Nanobody substitutions against a DUF2262 domain-containing protein

A phenylalanine on a short strand, flanked by a loop and a helix, marks the site where this nanobody meets its target, a DUF2262 domain-containing protein from Apibacter adventoris. All structures here are models, and every effect on binding is a prediction drawn from them, not a measurement.

Target sequence: MNHMEFINNFQIKNNQLIGVMTIPNLYDSVEFSFNIEKKAADISDFKELINKSKDFIIQLDKNKISKITTFVSEEITDAAYEGIDYEYSKQDIYKLKNDLKIKRINFYNEDMIIFFESNKIFTEMKISCQMDYEFNIEDITVG

Starting nanobody: EVQLVESGGGVVQPGGSLRLSCVASRIDISDDWMAWYRQTPGNQRDWLATIIGENSTGYADSVKGRFTVSRDNAKNTVYLQMNSLRPEDTALYYCRDIDYDYWGQGTLVTVSS

Modelled complex:
Amino acid sequence: MNHMEFINNFQIKNNQLIGVMTIPNLYDSVEFSFNIEKKAADISDFKELINKSKDFIIQLDKNKISKITTFVSEEITDAAYEGIDYEYSKQDIYKLKNDLKIKRINFYNEDMIIFFESNKIFTEMKISCQMDYEFNIEDITVG
Amino acid sequence: EVQLVESGGGVVQPGGSLRLSCVASRIDISDDWMAWYRQTPGNQRDWLATIIGENSTGYADSVKGRFTVSRDNAKNTVYLQMNSLRPEDTALYYCRDIDYDYWGQGTLVTVSS
């Protein structure tokens, strides 16, 4: 019946295309930015990146979301207890995984940065994951 | 040849409304990214609004909340509903098919106090 809208409520600001998107397997709207190197960008300059990102989002099923959140949760939990005489468990990782929510995705030509929020466990931490378009995680930042 | 033809421009008082139409011929625009631009003398064309698919839309800050882009694929037509018009909206308005980079010749909108 109705086609699913990939992006909506978008505008061009500071050479970025920004707005909200719907990810089929998340149920919540996610903020986005599309980032290109060209100055004085026109909407047509973002078309290729939008299409590339759409292909990525279509492939982002529940299994891939679970793999991403598990990996992020493991790395954050390990970093949070580094240098402390405490041995975290699988339950600590599981609790964080269930608390993580994708808040925003910034798309670039070769990769993207996914921002997570943790409303119960790490409420004041900025959690981000750098990922390429083939679902390889390149880096995780906690700050 | 492929043509995009804008219509619906005219003279209107501030606060008034106009609906622009862009009818495509010799090309099916149903799945194309369609956009509206405007241009004042001595300036570059400014992006105003884009419609992707049936309901995915975006707007420039200067027109958000006042202008609405829509399409009627059965008529191969894109619309720009312009409300709360201001003197600074006076311009030549262009329709563009972004997928093929086709442009119309424009329709003039004058908002005159």

Residues are numbered sequentially along each chain, not by an antibody scheme. At the start, the nanobody's CDR2 lies along target Phe10 and the preceding loop, with binder Thr57 and Tyr59 making backbone hydrogen bonds. CDR1 and CDR3 face the target helix carrying Ile43, Ser44, Lys47 and Ile50, while binder Tyr37 and Arg96 hold target Asp42. All substitutions are in the binder, and each candidate is built from and compared with the best design so far.

1. The first candidate has phenylalanine in place of Trp33 in CDR1 and leucine in place of Ser56 in CDR2. The tryptophan rests against target Lys47 and Ile50, and the serine hydrogen-bonds to the backbone of target Ile7. The pair is predicted to be strongly deleterious. No reliable binding pose emerges. Leucine cannot make the serine's hydrogen bond and may crowd the loop, but this candidate cannot separate the two changes.

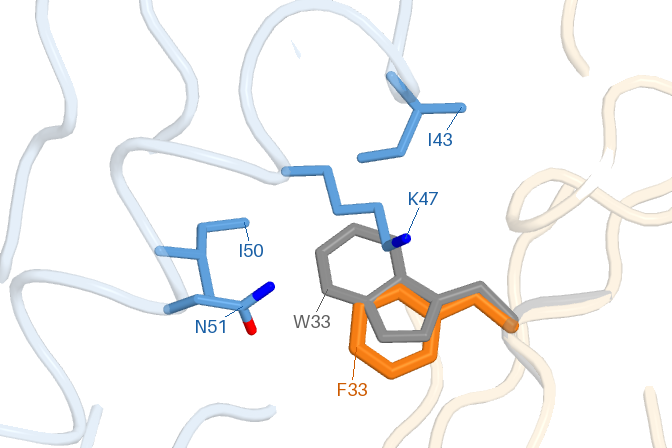
Phenylalanine in place of Trp33, laid onto the earlier pose near target Ile43, Lys47 and Ile50, with the old side chain gray, the new one orange and target residues blue. The close-ups each come from a single predicted structure, whose polar contacts are dashed; some don't hold up in repeat predictions, and the text doesn't count them.

2. Glycine in place of Ser56 removes the hydroxyl that reaches the backbone of target Ile7. The predicted effect is strongly deleterious, and the model cannot place the nanobody with confidence. In the starting design, that hydrogen bond may help to position CDR2.

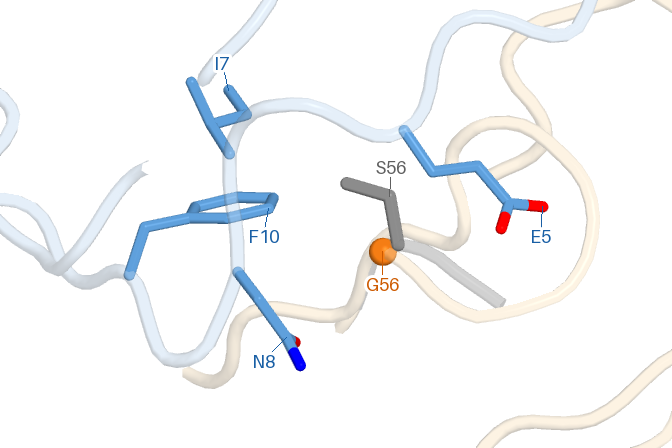
Glycine in place of Ser56, with target Glu5, Ile7, Asn8 and Phe10.

3. This candidate combines threonine in place of Ser56 with leucine in place of Gly58, both in CDR2. The serine bonds to target Ile7, while the glycine only grazes target Phe10. Together they are predicted to be highly deleterious, leaving the pose uncertain. Threonine keeps a hydroxyl, so added bulk at either position is a plausible cause.

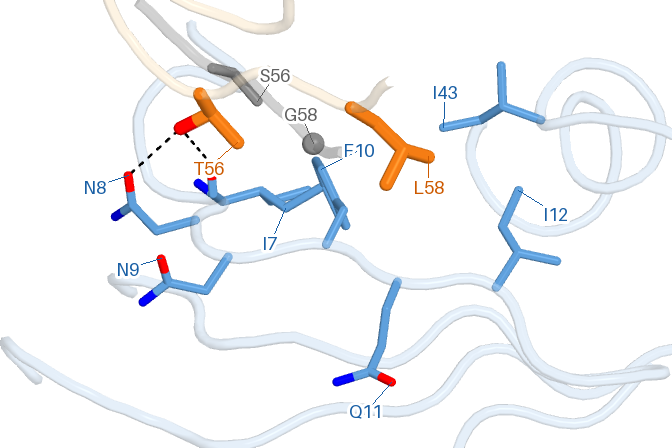
Threonine in place of Ser56 and leucine in place of Gly58, with target Ile7 through Ile12 and Ile43.

4. Leucine in place of Gly58, the residue that brushes target Phe10, now appears alone. It is predicted to be strongly deleterious, with no dependable pose, and could by itself account for the previous result. Gly58 sits between binder Thr57 and Tyr59, whose backbones pair with the target, so a large side chain here probably holds the chains apart.

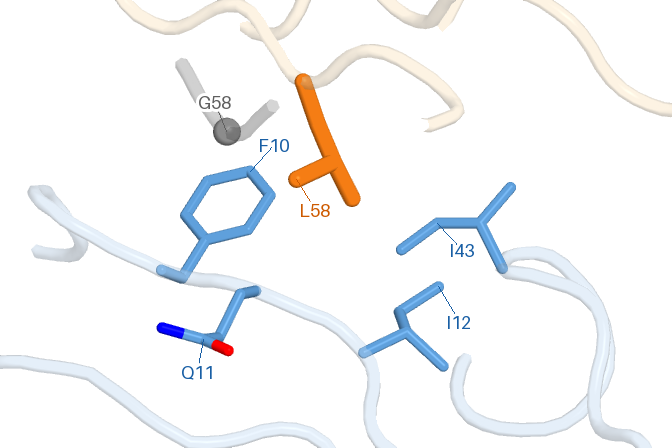
Leucine in place of Gly58, with target Phe10, Gln11, Ile12 and Ile43.

5. Glutamate in place of Thr50 changes a CDR2 residue that lies against target Phe10 and Ile43. The prediction is a strongly deleterious effect. No trustworthy complex results, plausibly because a longer, charged side chain is pushed into a tight hydrophobic patch with nothing to balance its charge.

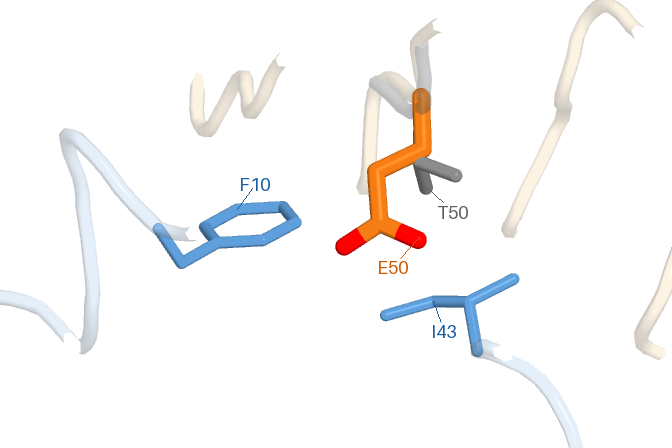
Glutamate in place of Thr50, laid onto the earlier pose beside target Phe10 and Ile43.

6. Two CDR2 substitutions come together: asparagine in place of Glu54 and histidine in place of Gly58. The glutamate makes only glancing contact with target His3 and Glu5, as the glycine does with target Phe10. This candidate is predicted to be highly deleterious, and its placement is unresolved. Histidine may crowd the paired backbones as leucine seems to, though the asparagine's share is unknown.

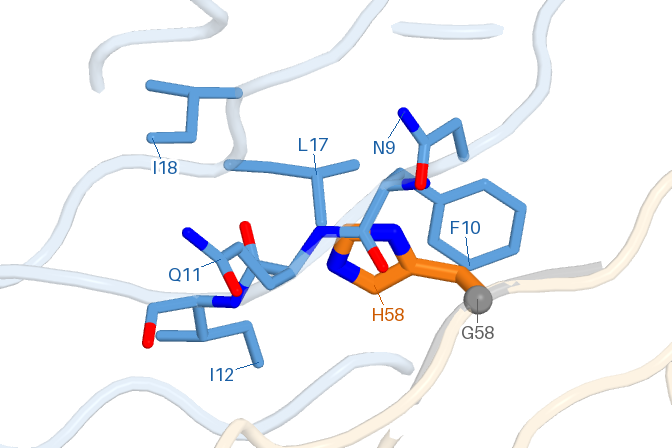
Histidine in place of Gly58, laid onto the earlier pose near target Asn9, Phe10, Gln11 and Ile12.

7. Threonine in place of Trp33 is paired with leucine in place of Asn55 in CDR2. The tryptophan covers target Lys47 and Ile50, and the asparagine lightly touches target Glu5 and Asn8. A strongly deleterious effect is predicted, without a credible pose. Threonine may be too small to cover the helix, or leucine may suit its polar neighbors poorly.

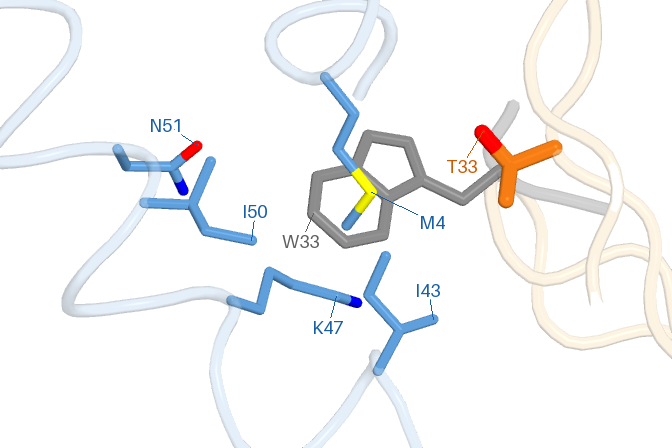
Threonine in place of Trp33, with target Met4, Ile43, Lys47, Ile50 and Asn51.

8. Arginine in place of Ile52 alters another CDR2 residue that leans on target Phe10. The substitution is predicted to be strongly deleterious. The model finds no convincing arrangement, which suggests that a long, charged side chain is a poor replacement for compact hydrophobic contact with the ring.

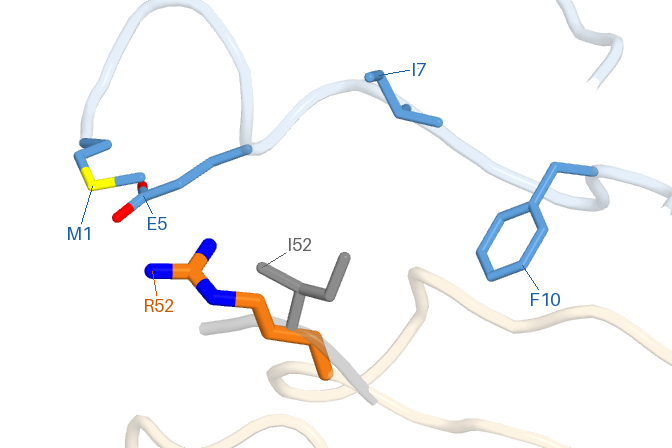
Arginine in place of Ile52, with target Met1, Glu5, Ile7 and Phe10.

9. This candidate carries tyrosine in place of Trp33 and, in CDR3, isoleucine in place of Asp99. Both original residues meet target Lys47, the aspartate through a salt bridge, and the tryptophan also touches target Ile50. The combination is predicted to be highly deleterious, and the pose is again unreliable. Losing the negative charge beside the lysine is one possible cause, and bringing a hydroxyl to a hydrophobic surface is another.

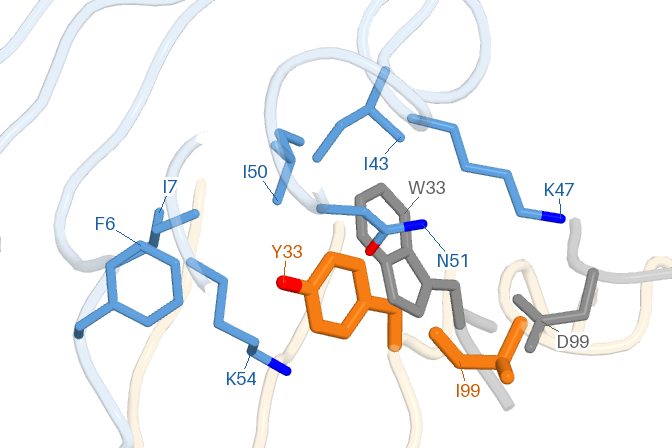
Tyrosine in place of Trp33 and isoleucine in place of Asp99, with target Ile43, Lys47, Ile50 and Asn51.

10. Methionine in place of Thr50 accompanies asparagine in place of Glu54. The threonine contacts target Phe10 and Ile43, while the glutamate skims target His3 and Glu5. The predicted outcome is strongly deleterious, with no well-defined complex. Both methionine and glutamate are longer than threonine, hinting at limited room at position 50, but the asparagine could also be responsible.

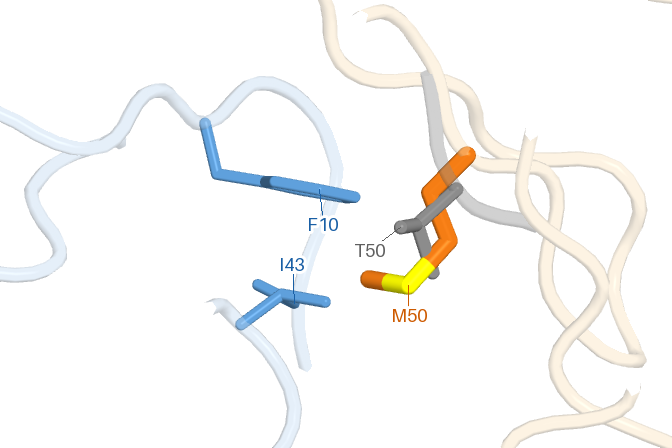
Methionine in place of Thr50, with target Phe10 and Ile43.

11. Phenylalanine in place of Trp33 is the only change here, replacing the ring that lies on target Lys47 and Ile50. It is predicted to be beneficial, and the candidate becomes the best design so far. Phe33 keeps the contact with Ile50 and trades Lys47 for target His3. Binder Asp99 now bonds to Lys47 through its backbone rather than by a salt bridge. The smaller ring may let the helix settle more comfortably against the nanobody. The result also points to leucine at position 56 as the liability in the first candidate.

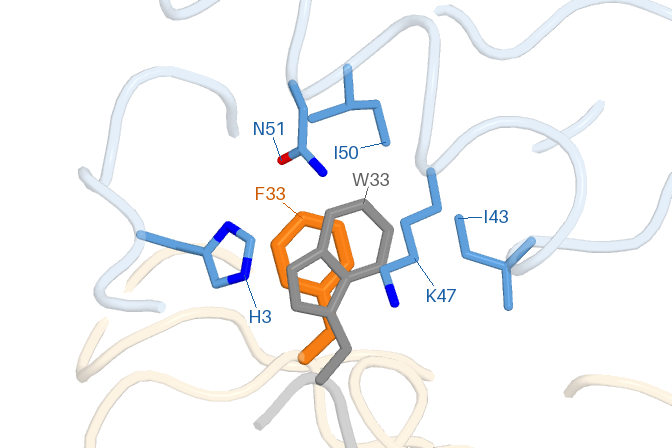
Phenylalanine in place of Trp33, with target His3, Ile43, Lys47, Ile50 and Asn51.

12. With Phe33 carried forward, glutamate in place of Asp99 lengthens the residue whose backbone bonds to target Lys47. The change is predicted to be neutral, so aspartate stays. Glutamate preserves both the backbone hydrogen bond and the negative charge, and the extra length appears to matter little.

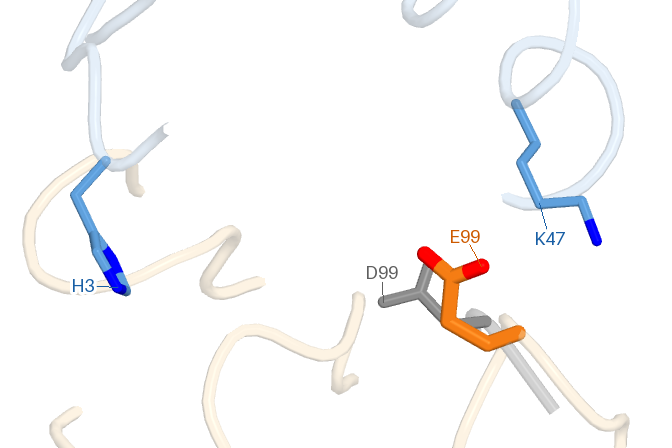
Glutamate in place of Asp99, with target His3 and Lys47.

13. Alanine in place of Thr50 and glycine in place of Ser56 shorten two CDR2 side chains. In the best design so far, the threonine touches target Phe10 and the serine bonds to the backbone of target Ile7. The pair is predicted to be strongly beneficial, and both are carried forward. Ala50 still meets Phe10, while Gly56 only grazes target Glu5, Ile7, Asn8 and Phe10. Binder Phe33 gains contact with target Ile43, and binder Ile98 with target Lys47. Less bulk may allow the nanobody to sit closer. Neither substitution can take the credit alone, and since the same glycine is strongly deleterious in the starting design, its effect seems to depend on Ala50, Phe33 or both.

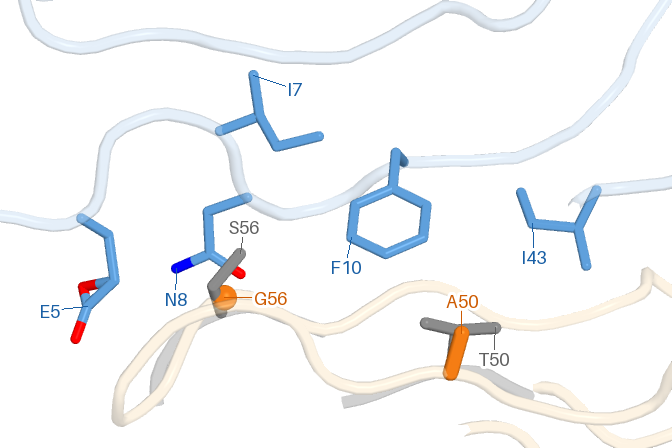
Alanine in place of Thr50 and glycine in place of Ser56, with target Glu5, Ile7, Asn8, Phe10 and Ile43.

14. Valine in place of Ile52 comes with valine in place of Gly56. The isoleucine now rests on target Ile7 and Phe10, and the glycine brushes the same loop. This pairing is predicted to be strongly deleterious and is not kept. The pose shifts, with Val52 against target Met4 and Phe10, and Val56 against Ile7 and Phe10. Binder Thr57 loses its backbone hydrogen bonds to target Asn8 and Asn9, and Tyr59 its bond to Phe10. The new hydrophobic contacts apparently cannot make up for the lost backbone pairing. Bulk at position 56 may pry the chains apart, although the shorter residue at 52 could contribute.

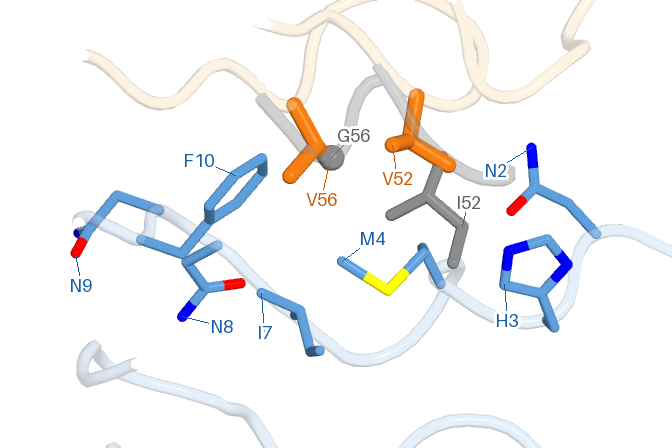
Valine in place of both Ile52 and Gly56, with target Met4, Ile7, Asn8, Asn9 and Phe10.

15. Glutamine in place of Asp99 removes the charge from the residue whose backbone bonds to target Lys47. The predicted effect is deleterious, and aspartate is retained. Gln99 makes only faint contact with target Lys47 and Asn51. Binder Phe33 picks up Lys47, but Ala50 loses target Phe10, Ile52 loses target Ile7, and Thr57 loses its bond to target Asn8. Since similarly sized glutamate is tolerated, negative charge near the lysine probably helps seat the interface.

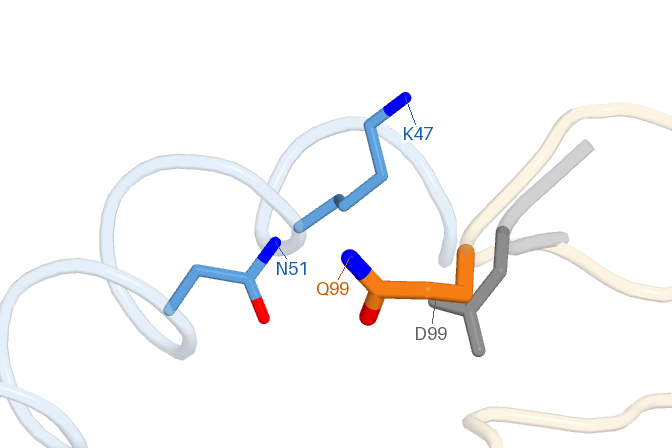
Glutamine in place of Asp99, with target Lys47 and Asn51.

The best design overall is candidate 13, which differs from the start by Phe33, Ala50 and Gly56. It is predicted to be a large improvement, and its interface is modeled with confidence.

Final nanobody: EVQLVESGGGVVQPGGSLRLSCVASRIDISDDFMAWYRQTPGNQRDWLAAIIGENGTGYADSVKGRFTVSRDNAKNTVYLQMNSLRPEDTALYYCRDIDYDYWGQGTLVTVSS

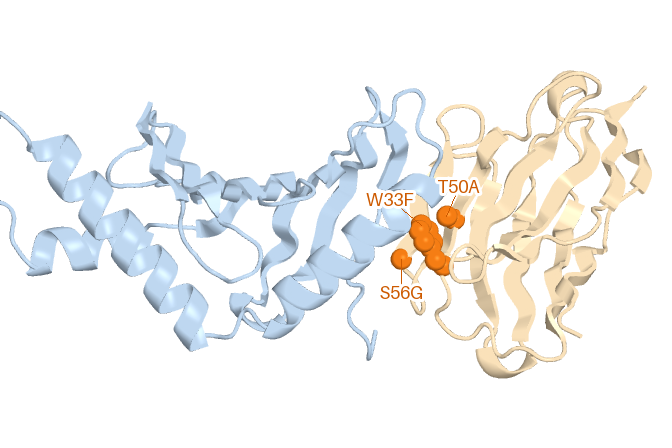
The whole final complex, with the target pale blue, the binder pale orange and the side chains that differ from the start as orange spheres.

The predictions favor a binder that lies close along target Asn8, Asn9 and Phe10, pairing with them through the backbone at binder positions 57 and 59. Around this stretch they favor small residues: glycine at 58, and alanine at 50 together with glycine at 56 when Phe33 is present. Isoleucine at 52 supplies hydrophobic cover for target Ile7 and Phe10.

Against the target helix, the models prefer phenylalanine at binder position 33 to meet Ile43 and Ile50, and an acidic residue at 99 near Lys47. Binder Tyr37 and Arg96 hold target Asp42, Trp47 lies on target Ile12 and Ile43, and Ile98 meets target Ser44 and Lys47, though no candidate tests these positions. The predictions argue against bulk at 50, 56 or 58, charged side chains against target Phe10, loss of the negative charge at 99, and extra packing that comes at the cost of backbone pairing.